User: The target here ends in an arginine, a charged, flexible residue at the very tip of its chain, and an antibody Fv has been placed against it. The target is the polymer-forming cytoskeletal protein from *Rhizobium rosettiformans*, possibly just one domain of it.
Target sequence: MEFFNKQIEGTLTLEQDLDFHGMINGNLTVPSGRILMMHGMINGDLVVDSGGRAHVAGTVNGTVINHGGEVTVEGTVYAVRDLDLTHPTLIAANAVVRPR
Starting heavy and light chains: VH: QVQLVQSGPEVKKPGTSMKISCKASGFTFTDVYIQWVRQARGQRLEWIGWILIESGDPNYAQKFQERVTITRDMSTSTAYMELSSLRSEDTAVYYCAAFSFKDLDFDYWGQGTLVTVSS VL: DIQMTQSPSSLSASVGDRVTITCRASQSINFTLNWYQQKPGRAPKLLIYAADYLASGVPSRFSGSGSGTDFTLTISSLQPEDFATYYCQQFFSLPFTFGQGTKLEIK

Predicted structure:
């Protein structure tokens, strides 16, 4: 799993498992077979494909869009959208879902 | 009971270096960035850089890149900022502040350290 | 670097007044903007985070609004302890830049 704590401009699809502590100004996609440990900030949407895995401990200033992956939220997100109701996003008791 | 305590004021000559400490207590030191911000008299706050405590990996504003070094010592829960090749325009109050992507309401600042650069 | 421009640079107001301070970013920063209060000789204190969320321990007379490039800090009924300088700060992109400040004075 690669560690990354720098700033990214633009939308990204993971090509490897990522321990992310940086900032991204755009959307981030976790494709099938990939794992994201999200400790940083996304200024956009987090998209998780079926077969993807994400743990959100940082902040998503946008929507977590779950197409059927394994997703947990402990940090702060704007909204959650589950598109496969057999794989709902798990929202921890200490998480913050911030409506706009 | 979160606290950031900075080292005391310094008077420096041009061309020398200064190093400020920022000792943290009351929270898990590895969970945050420590950022450094300065303010010259009557002027706006200016972001210098920060360090992710867990990794020890810093990021600097380009203006300071050539002269600043930010470090941490996990055994003493202390962050440091060193500025070299001091000039009179570096005279300012220097603050450390904790920042967390998990909790944007996390707002703790050191008391400030006055650094005076004069001949 | 993202420039942050505040308006006005200073203002005088009376206790009980409604006060409005604006902040404009040189590019869209969505809602990644903080408002700080700073009193002389003191470190800044967070008032509003992420454009419109009230920070812990901050009186409800403070509120924030805006997204994109235009942001507003409002004090609904000015109190004597509110005399300070107010700064906006973007946290969209490094380096995190501050506005030039708005000094609020009592009449």
């Amino acid at each position: 799993m690669e560690f990354f704590n720098k700033q990214i401009e633009g939308t990204l699809t993971l090509e490897q498992d990522l321990d992310f502590h940086g900032m991204i100004n755009g959307n981030l996609t976790v494709p099938s077979g990939r794992i994201l440990m999200m400790h940083g900030m996304i200024n956009g949407d987090l998209v998780v494909d079926s077969g993807g895995r994400a743990h959100v401990a940082g902040t998503v200033n946008g929507t977590v869009i779950n197409h059927g992956g394994e997703v947990t939220v402990e940090g702060t997100v704007y909204a959650v959208r589950d598109l496969d109701l057999t794989h709902p996003t798990l929202i921890a008791a200490n998480a913050v879902v911030r409506p706009r | 009971q979160v606290q950031l305590v900075q080292s005391g004021p310094e008077v420096k000559k041009p061309g020398t270096s200064m190093k400020i400490s920022c000792k943290a207590s009351g929270f898990t030191f590895t969970d945050v960035y420590i950022q450094w911000v300065r303010q010259a008299r009557g002027q706006r706050l200016e972001w210098i850089g920060w360090i992710l405590i867990e990794s020890g990996d810093p990021n600097y504003a380009q203006k300071f890149q050539e002269r600043v070094t930010i470090t941490r010592d996990m055994s003493t829960s202390t962050a440091y900022m060193e500025l070299s090749s001091l000039r009179s325009e570096d005279t300012a109050v220097y603050y450390c502040a904790a920042f967390s992507f998990k909790d944007l309401d996390f707002d703790y600042w050191g008391q400030g350290t006055l650094v005076t650069v004069s001949s | 670097d993202i420039q942050m421009t505040q308006s006005p640079s200073s203002l005088s107001a009376s206790v009980g007044d409604r006060v409005t301070i604006t902040c404009r970013a040189s590019q869209s920063i969505n809602f990644t903007l903080n408002w700080y209060q700073q009193k002389p000789g003191r470190a800044p204190k967070l008032l509003i985070y992420a454009a419109d969320y009230l920070a812990s321990g901050v009186p409800s007379r403070f509120s924030g609004s805006g997204s994109g490039t235009d942001f507003t800090l409002t004090i609904s009924s000015l109190q004597p302890e509110d005399f300070a300088t107010y700064y906006c700060q973007q946290f969209f992109s490094l380096p995190f830049t501050f506005g030039q400040g708005t000094k609020l004075e009592i009449k």
How does the binder hold that arginine, and what surrounds it?

Reply: The arginine is R100 of the target. In the starting model, light D52 in CDR-L2 forms a salt bridge with it, light A50 offers a backbone hydrogen bond, and light F31 in CDR-L1 packs against it. Farther along, heavy F101 and light F91, F92, L94 and F96 cover a strand surface around the target's M23, N25 and M41, while CDR-H2 reaches the target's F3, N5 and K6. Structures and binding effects alike are computed predictions, not measurements. Numbers simply count along each chain, so they won't match standard antibody numbering.

User: Round one pairs light F31→N in CDR-L1 with light L94→G in CDR-L3. How does that variant fare against the starting design?

Reply: It fares far worse by prediction, so the start remains the current lead. Light F31 packs on the target's N61, R98 and R100; light L94 packs on M23 and hydrogen-bonds to Q7 through its backbone. With both replaced, the model no longer settles on a reliable pose. Both replacements give up hydrophobic bulk, a plausible reason, but the pair can't say which matters more.

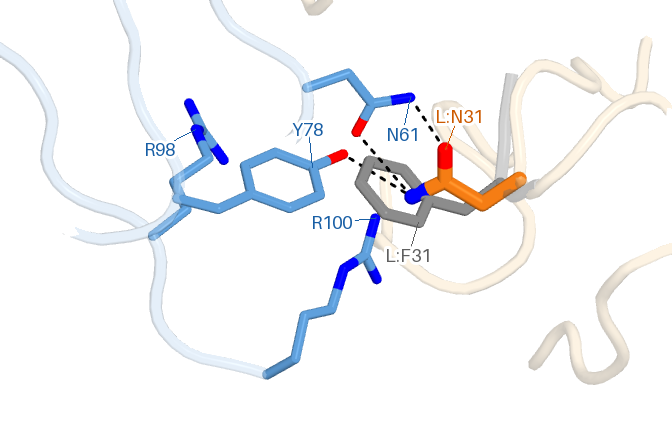
Light F31→N, with the old side chain in gray, the new one in orange and the target's N61, Y78, R98 and R100 in blue. Throughout, dashed lines are the polar contacts of just the one model drawn; the text counts only contacts that most of the models share.

User: Next, heavy D57→N in CDR-H2 with light N30→E in CDR-L1. Up, down, or flat?

Reply: Down, and by a large margin in the predictions; the lead is unchanged. Heavy D57 hydrogen-bonds to the target's N5 and packs on it, while light N30 only grazes N43. The variant has no dependable pose, so there are no new contacts to compare, and nothing here shows which replacement does the harm.

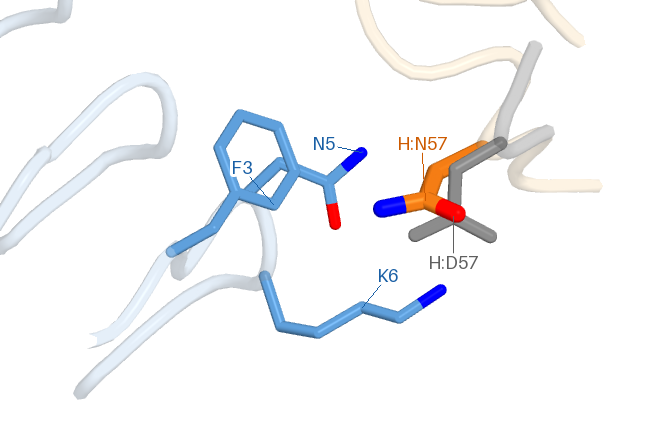
Heavy D57→N beside the target's F3, N5 and K6, with the variant laid onto the earlier design's pose.

User: Does light Y53→F, in CDR-L2, enhance binding to the target?

Reply: Yes, it is predicted to enhance binding, and it becomes the current lead. Tyrosine 53 packs on the target's R98; phenylalanine keeps that contact and adds V96. The less polar ring probably suits V96 better. There is a cost nearby: light D52 loses its salt bridge with R100, and light F31 its packing there, though light N30 now packs on N61.

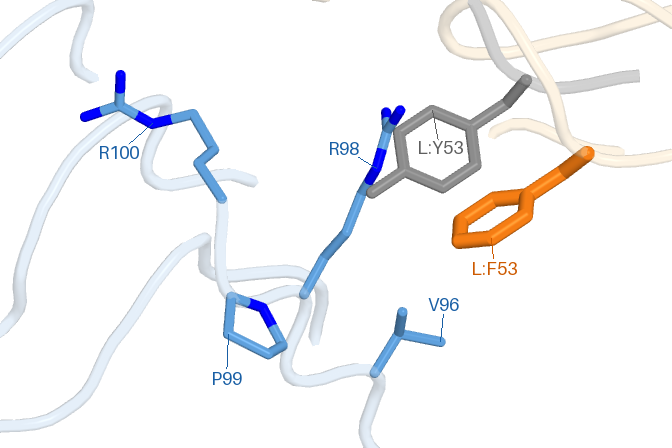
Light Y53→F near the target's V96, R98, P99 and R100.

User: Heavy Y33→A in CDR-H1 now joins light F31→E in CDR-L1. Does this weaken or strengthen binding?

Reply: It weakens, according to the model, so the light F53 design stays in the lead. Heavy Y33's side chain hydrogen-bonds to the backbone of the target's H21, and alanine has nothing to replace that. Light F31 packs on T59, N61, Y78 and R98; glutamate packs on R100 instead. The whole pose shifts, and heavy L52 loses F3 and H21. Alanine's missing hydroxyl is a likely contributor, but the two effects aren't separated.

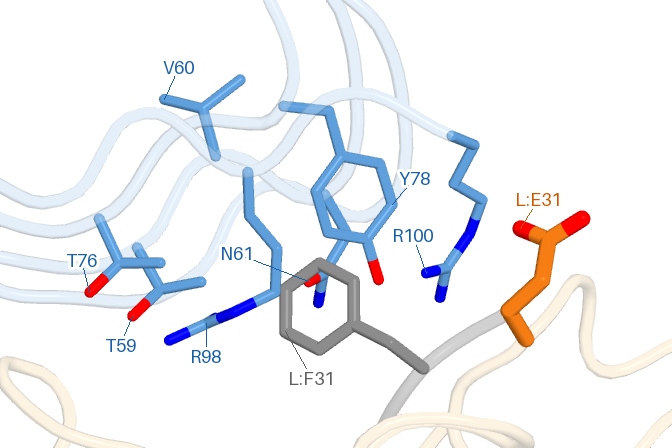
Light F31→E among the target's T59, N61, Y78, R98 and R100.

User: How would binding shift if the current lead took on heavy S55→G and heavy D57→N, both in CDR-H2?

Reply: It would probably strengthen, and the pair is carried forward as the current lead. Serine 55 packs on the target's F3 and hydrogen-bonds to N5; glycine leaves only faint contact. At 57, the aspartate's backbone hydrogen bond gives way to side-chain hydrogen bonds with N5, including its backbone. Asparagine's neutral amide plausibly suits that polar neighbour, though the gain belongs to the pair. It also suggests that heavy N57 alone may not explain the failure alongside light E30.

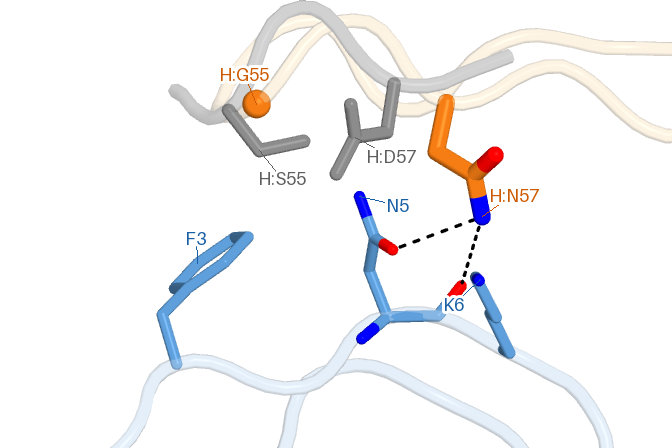
Heavy S55→G and heavy D57→N facing the target's F3, N5 and K6.

User: And heavy L104→F, in CDR-H3: how does it fare against the current lead?

Reply: About equally, by prediction, so it isn't carried forward. Leucine 104 packs on the target's T76, whereas phenylalanine packs on M41 and T59. In CDR-H2, heavy L52 gains F3 but loses N5. The larger ring finds new partners, but these exchanges seem to cancel out.

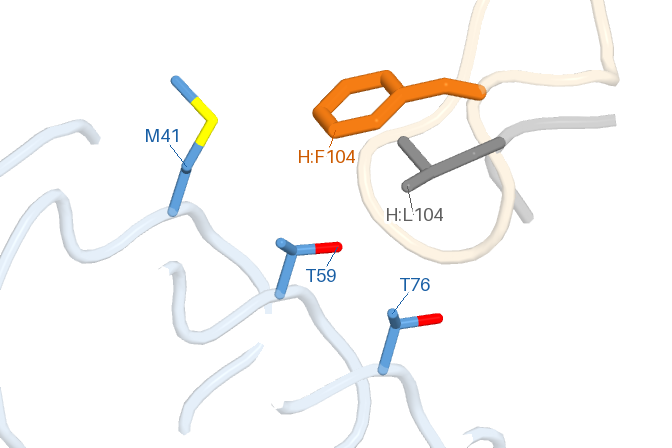
Heavy L104→F near the target's M41, T59 and T76.

User: Light D52→Q, in CDR-L2: up, down, or flat?

Reply: Down, the model predicts, and the lead holds. In the current lead, light D52 makes its salt bridge with the target's R98 rather than R100. Glutamine merely brushes R98 and P99. It is polar but uncharged, so losing the charge pairing is the likely reason. Heavy W50 also loses its packing on M23.

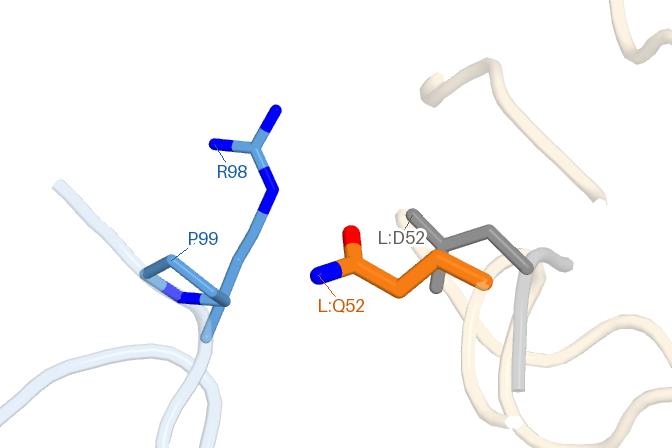
Light D52→Q beside the target's R98 and P99.

User: Does light F91→Q, in CDR-L3, enhance binding?

Reply: No, it is predicted to reduce binding, so light F91 stays. The phenylalanine packs on the target's M41; glutamine touches M23, M41 and N43 only lightly. A polar side chain is probably a poor substitute for an aromatic ring against methionine. The pose shifts too, and although some backbone hydrogen bonds appear in CDR-H2, they don't rescue the prediction.

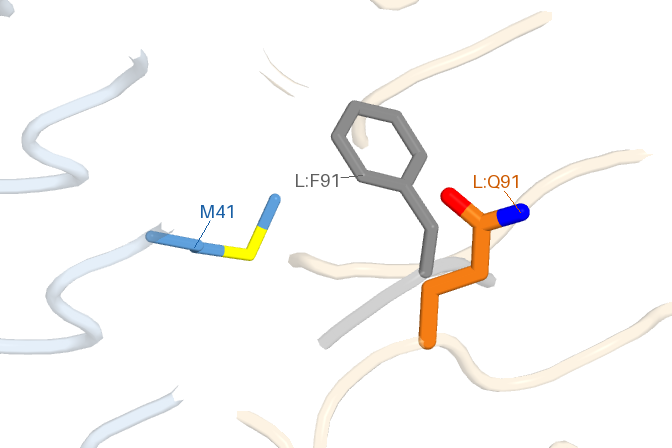
Light F91→Q against the target's M41.

User: Light N30→Q, in CDR-L1, is a small extension of the side chain. Does it weaken or strengthen binding?

Reply: It strengthens in the predictions and becomes the current lead. Locally that looks odd: asparagine 30 packs on the target's N61 and hydrogen-bonds to its backbone, while glutamine only skims N43 and N61. Elsewhere, heavy D31 gains packing and a hydrogen bond with H39, and heavy L52 regains F3 while losing N5. The contacts at position 30 itself don't explain the gain.

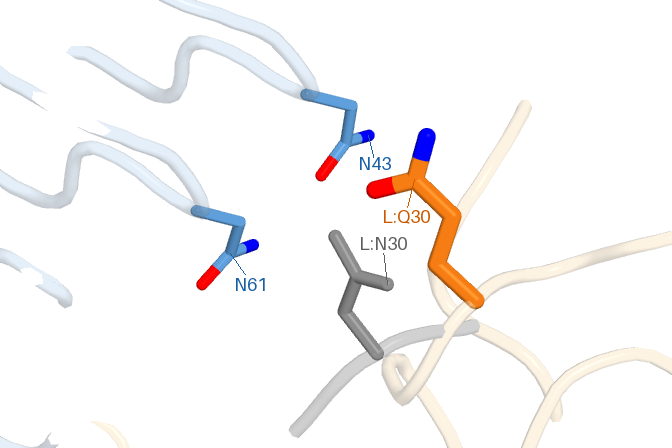
Light N30→Q near the target's N43 and N61.

User: How would binding shift with heavy K102→R in CDR-H3 and light Y49→F in the framework?

Reply: It would likely weaken, so neither replacement is kept. Arginine 102 still packs on the target's A57 and adds a backbone hydrogen bond to T76; phenylalanine 49 packs on R98, where tyrosine had little contact. Yet heavy D31 loses its hydrogen bond to H21, and light S93 loses those to E9 and N25. Why the edits would cause these distant losses isn't clear from the contacts.

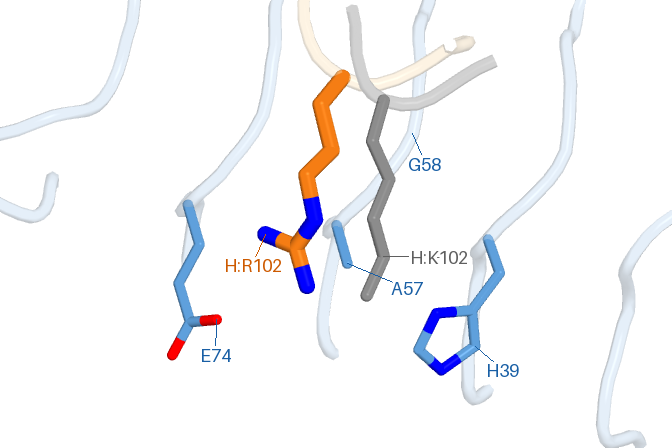
Heavy K102→R around the target's H39, A57, G58 and E74.

User: Then light A51→D in CDR-L2 with light F91→L in CDR-L3. How does this variant fare?

Reply: Far worse than the current lead, by prediction, and it is set aside. Both alanine and aspartate at 51 touch the target's R100 only faintly. At 91, leucine has just light contact with M23 and M41, where phenylalanine packs on M41. Leucine is hydrophobic but not aromatic, which may be why it falls short, though aspartate 51 could share the blame. Light S93 again loses E9 and N25.

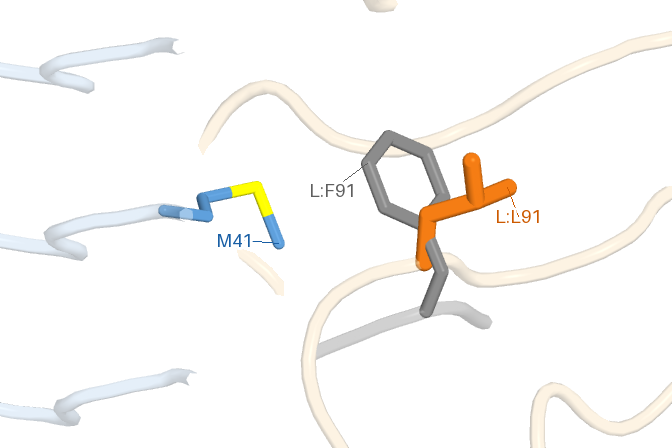
Light F91→L against the target's M41.

User: Heavy D31→S in CDR-H1 and heavy L52→F in CDR-H2: up, down, or flat?

Reply: Down, with a large predicted drop; the lead stands. Aspartate 31 hydrogen-bonds to the target's H21 and H39 and packs on H39, but serine makes no lasting contact. Phenylalanine 52 keeps leucine's packing on F3 and H21. The loss of the longer, charged side chain at 31 is therefore the likelier cause, but the edits were not separated.

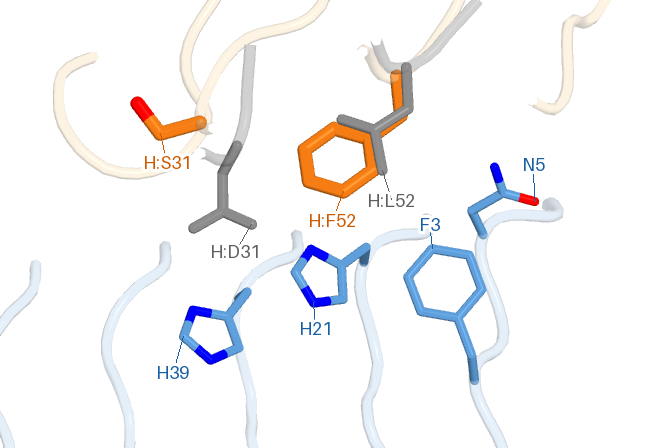
Heavy D31→S and heavy L52→F near the target's F3, N5, H21 and H39.

User: Does pairing heavy P58→Q in CDR-H2 with heavy L104→S in CDR-H3 enhance binding?

Reply: No, binding is predicted to be far weaker, and the current lead is kept. Proline 58 gives a backbone hydrogen bond to the target's K6, and leucine 104 lightly touches T59. The variant yields no trustworthy pose, so the model can't show what replaces those contacts or which edit is responsible.

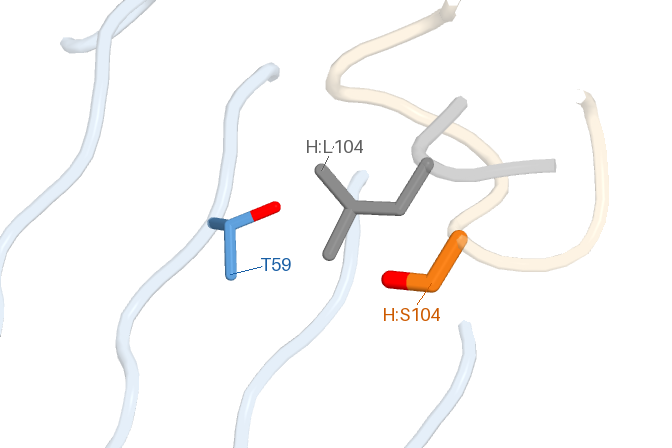
Heavy L104→S beside the target's T59.

User: Light L94→D, in CDR-L3, comes alone. Does it weaken or strengthen binding?

Reply: It weakens binding severely in the predictions, and light L94 remains. Leucine 94 packs on the target's Q7 and makes a backbone hydrogen bond to it. With aspartate, the pose can't be placed reliably. Putting a charge where a hydrophobic side chain packs is a reasonable explanation, and here no second edit clouds it.

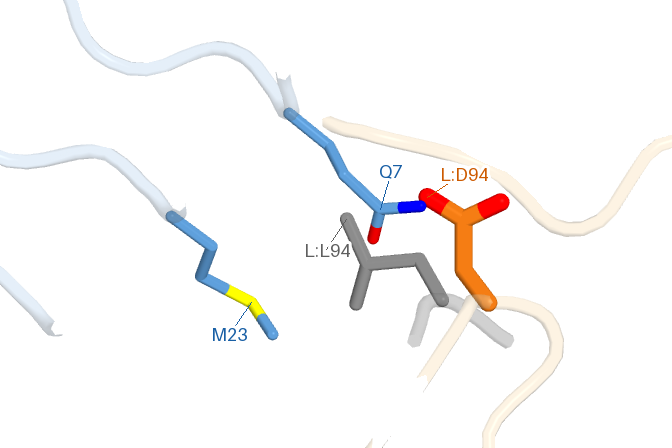
Light L94→D facing the target's Q7 and M23, with the variant laid onto the earlier design's pose.

User: How would binding shift with heavy F101→E in CDR-H3 and light A50→D in CDR-L2?

Reply: It would likely weaken a great deal, so the lead is unchanged. Phenylalanine 101 packs on the target's M23, G40 and M41, with a backbone hydrogen bond to T59. Alanine 50 makes a backbone hydrogen bond to R100. No convincing pose remains. Glutamate is badly matched to the two methionines, a probable factor, but aspartate 50 can't be cleared.

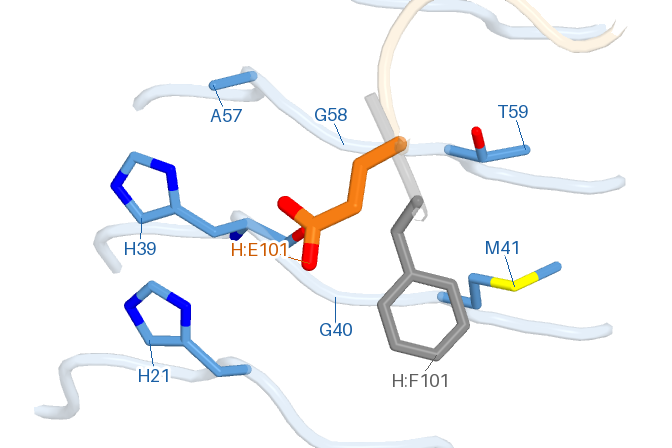
Heavy F101→E among the target's M23-side neighbours G40, M41 and T59, with H21, H39, A57 and G58 nearby.

User: Now heavy E54→S in CDR-H2 with light F92→Y in CDR-L3. How does that fare against the current lead?

Reply: It fares better, by prediction, and is carried forward. Neither glutamate nor serine at 54 holds a steady target contact. Tyrosine 92 preserves phenylalanine's packing on the target's N25 and N43 and its backbone hydrogen bond to N25. Meanwhile, heavy P58 loses K6 and light S93 loses E9. The listed contacts don't account for the gain, and the pair leaves its source open.

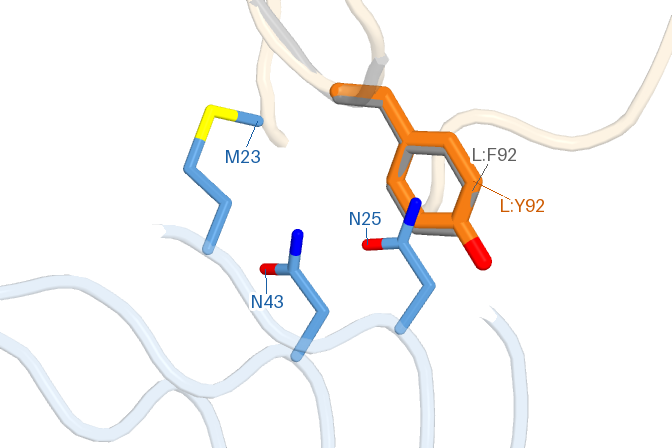
Light F92→Y near the target's M23, N25 and N43.

User: Which design is best overall, and what has changed?

Reply: The best is this last lead, predicted to bind far better than the start. It carries heavy E54→S, S55→G and D57→N, and light N30→Q, Y53→F and F92→Y.
Final heavy and light chains: VH: QVQLVQSGPEVKKPGTSMKISCKASGFTFTDVYIQWVRQARGQRLEWIGWILISGGNPNYAQKFQERVTITRDMSTSTAYMELSSLRSEDTAVYYCAAFSFKDLDFDYWGQGTLVTVSS VL: DIQMTQSPSSLSASVGDRVTITCRASQSIQFTLNWYQQKPGRAPKLLIYAADFLASGVPSRFSGSGSGTDFTLTISSLQPEDFATYYCQQFYSLPFTFGQGTKLEIK

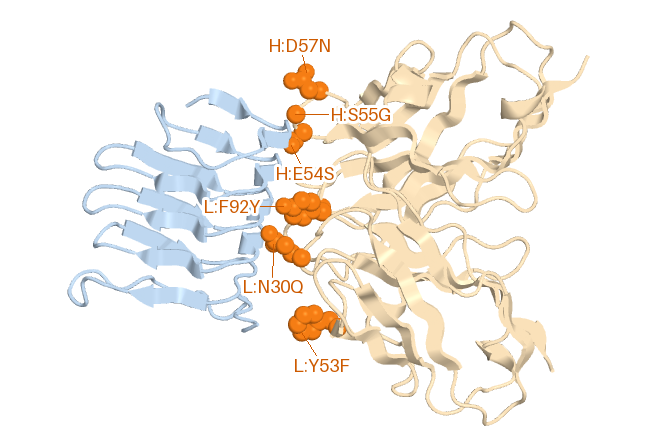
The whole final complex, with the target in pale blue, the binder in pale orange and the side chains that differ from the start as orange spheres.

User: So what does this target want from a binder?

Reply: The predictions favor a hydrophobic, largely aromatic centre with polar and charged contacts around it. Against the target's M23 and M41, keep heavy F101 and light F91: glutamine at light 91 is predicted to be worse by itself, and leucine does poorly in a pair. Keep light L94 beside Q7, since aspartate there is strongly disfavored.

Near the C-terminal arginines, light D52 should keep its negative charge, which pairs with R98 or R100 depending on the model. Light F53 suits V96 and R98. Light F31 also looks worth keeping, though both of its replacements were tested in pairs. Acid isn't a cure-all near R100: aspartate at light 50 or 51 appears only in failing pairs.

Around H21 and H39, the models favor heavy Y33 and D31 for their hydrogen bonds, again on paired evidence. By N5, heavy N57 with G55 looks favorable as a combination. Light Q30 is favored for reasons its own contacts don't reveal, and light Y92 keeps its packing on N25 and N43, though its separate contribution is unknown. Above all, avoid placing charged or small polar side chains where the binder covers the methionines and Q7.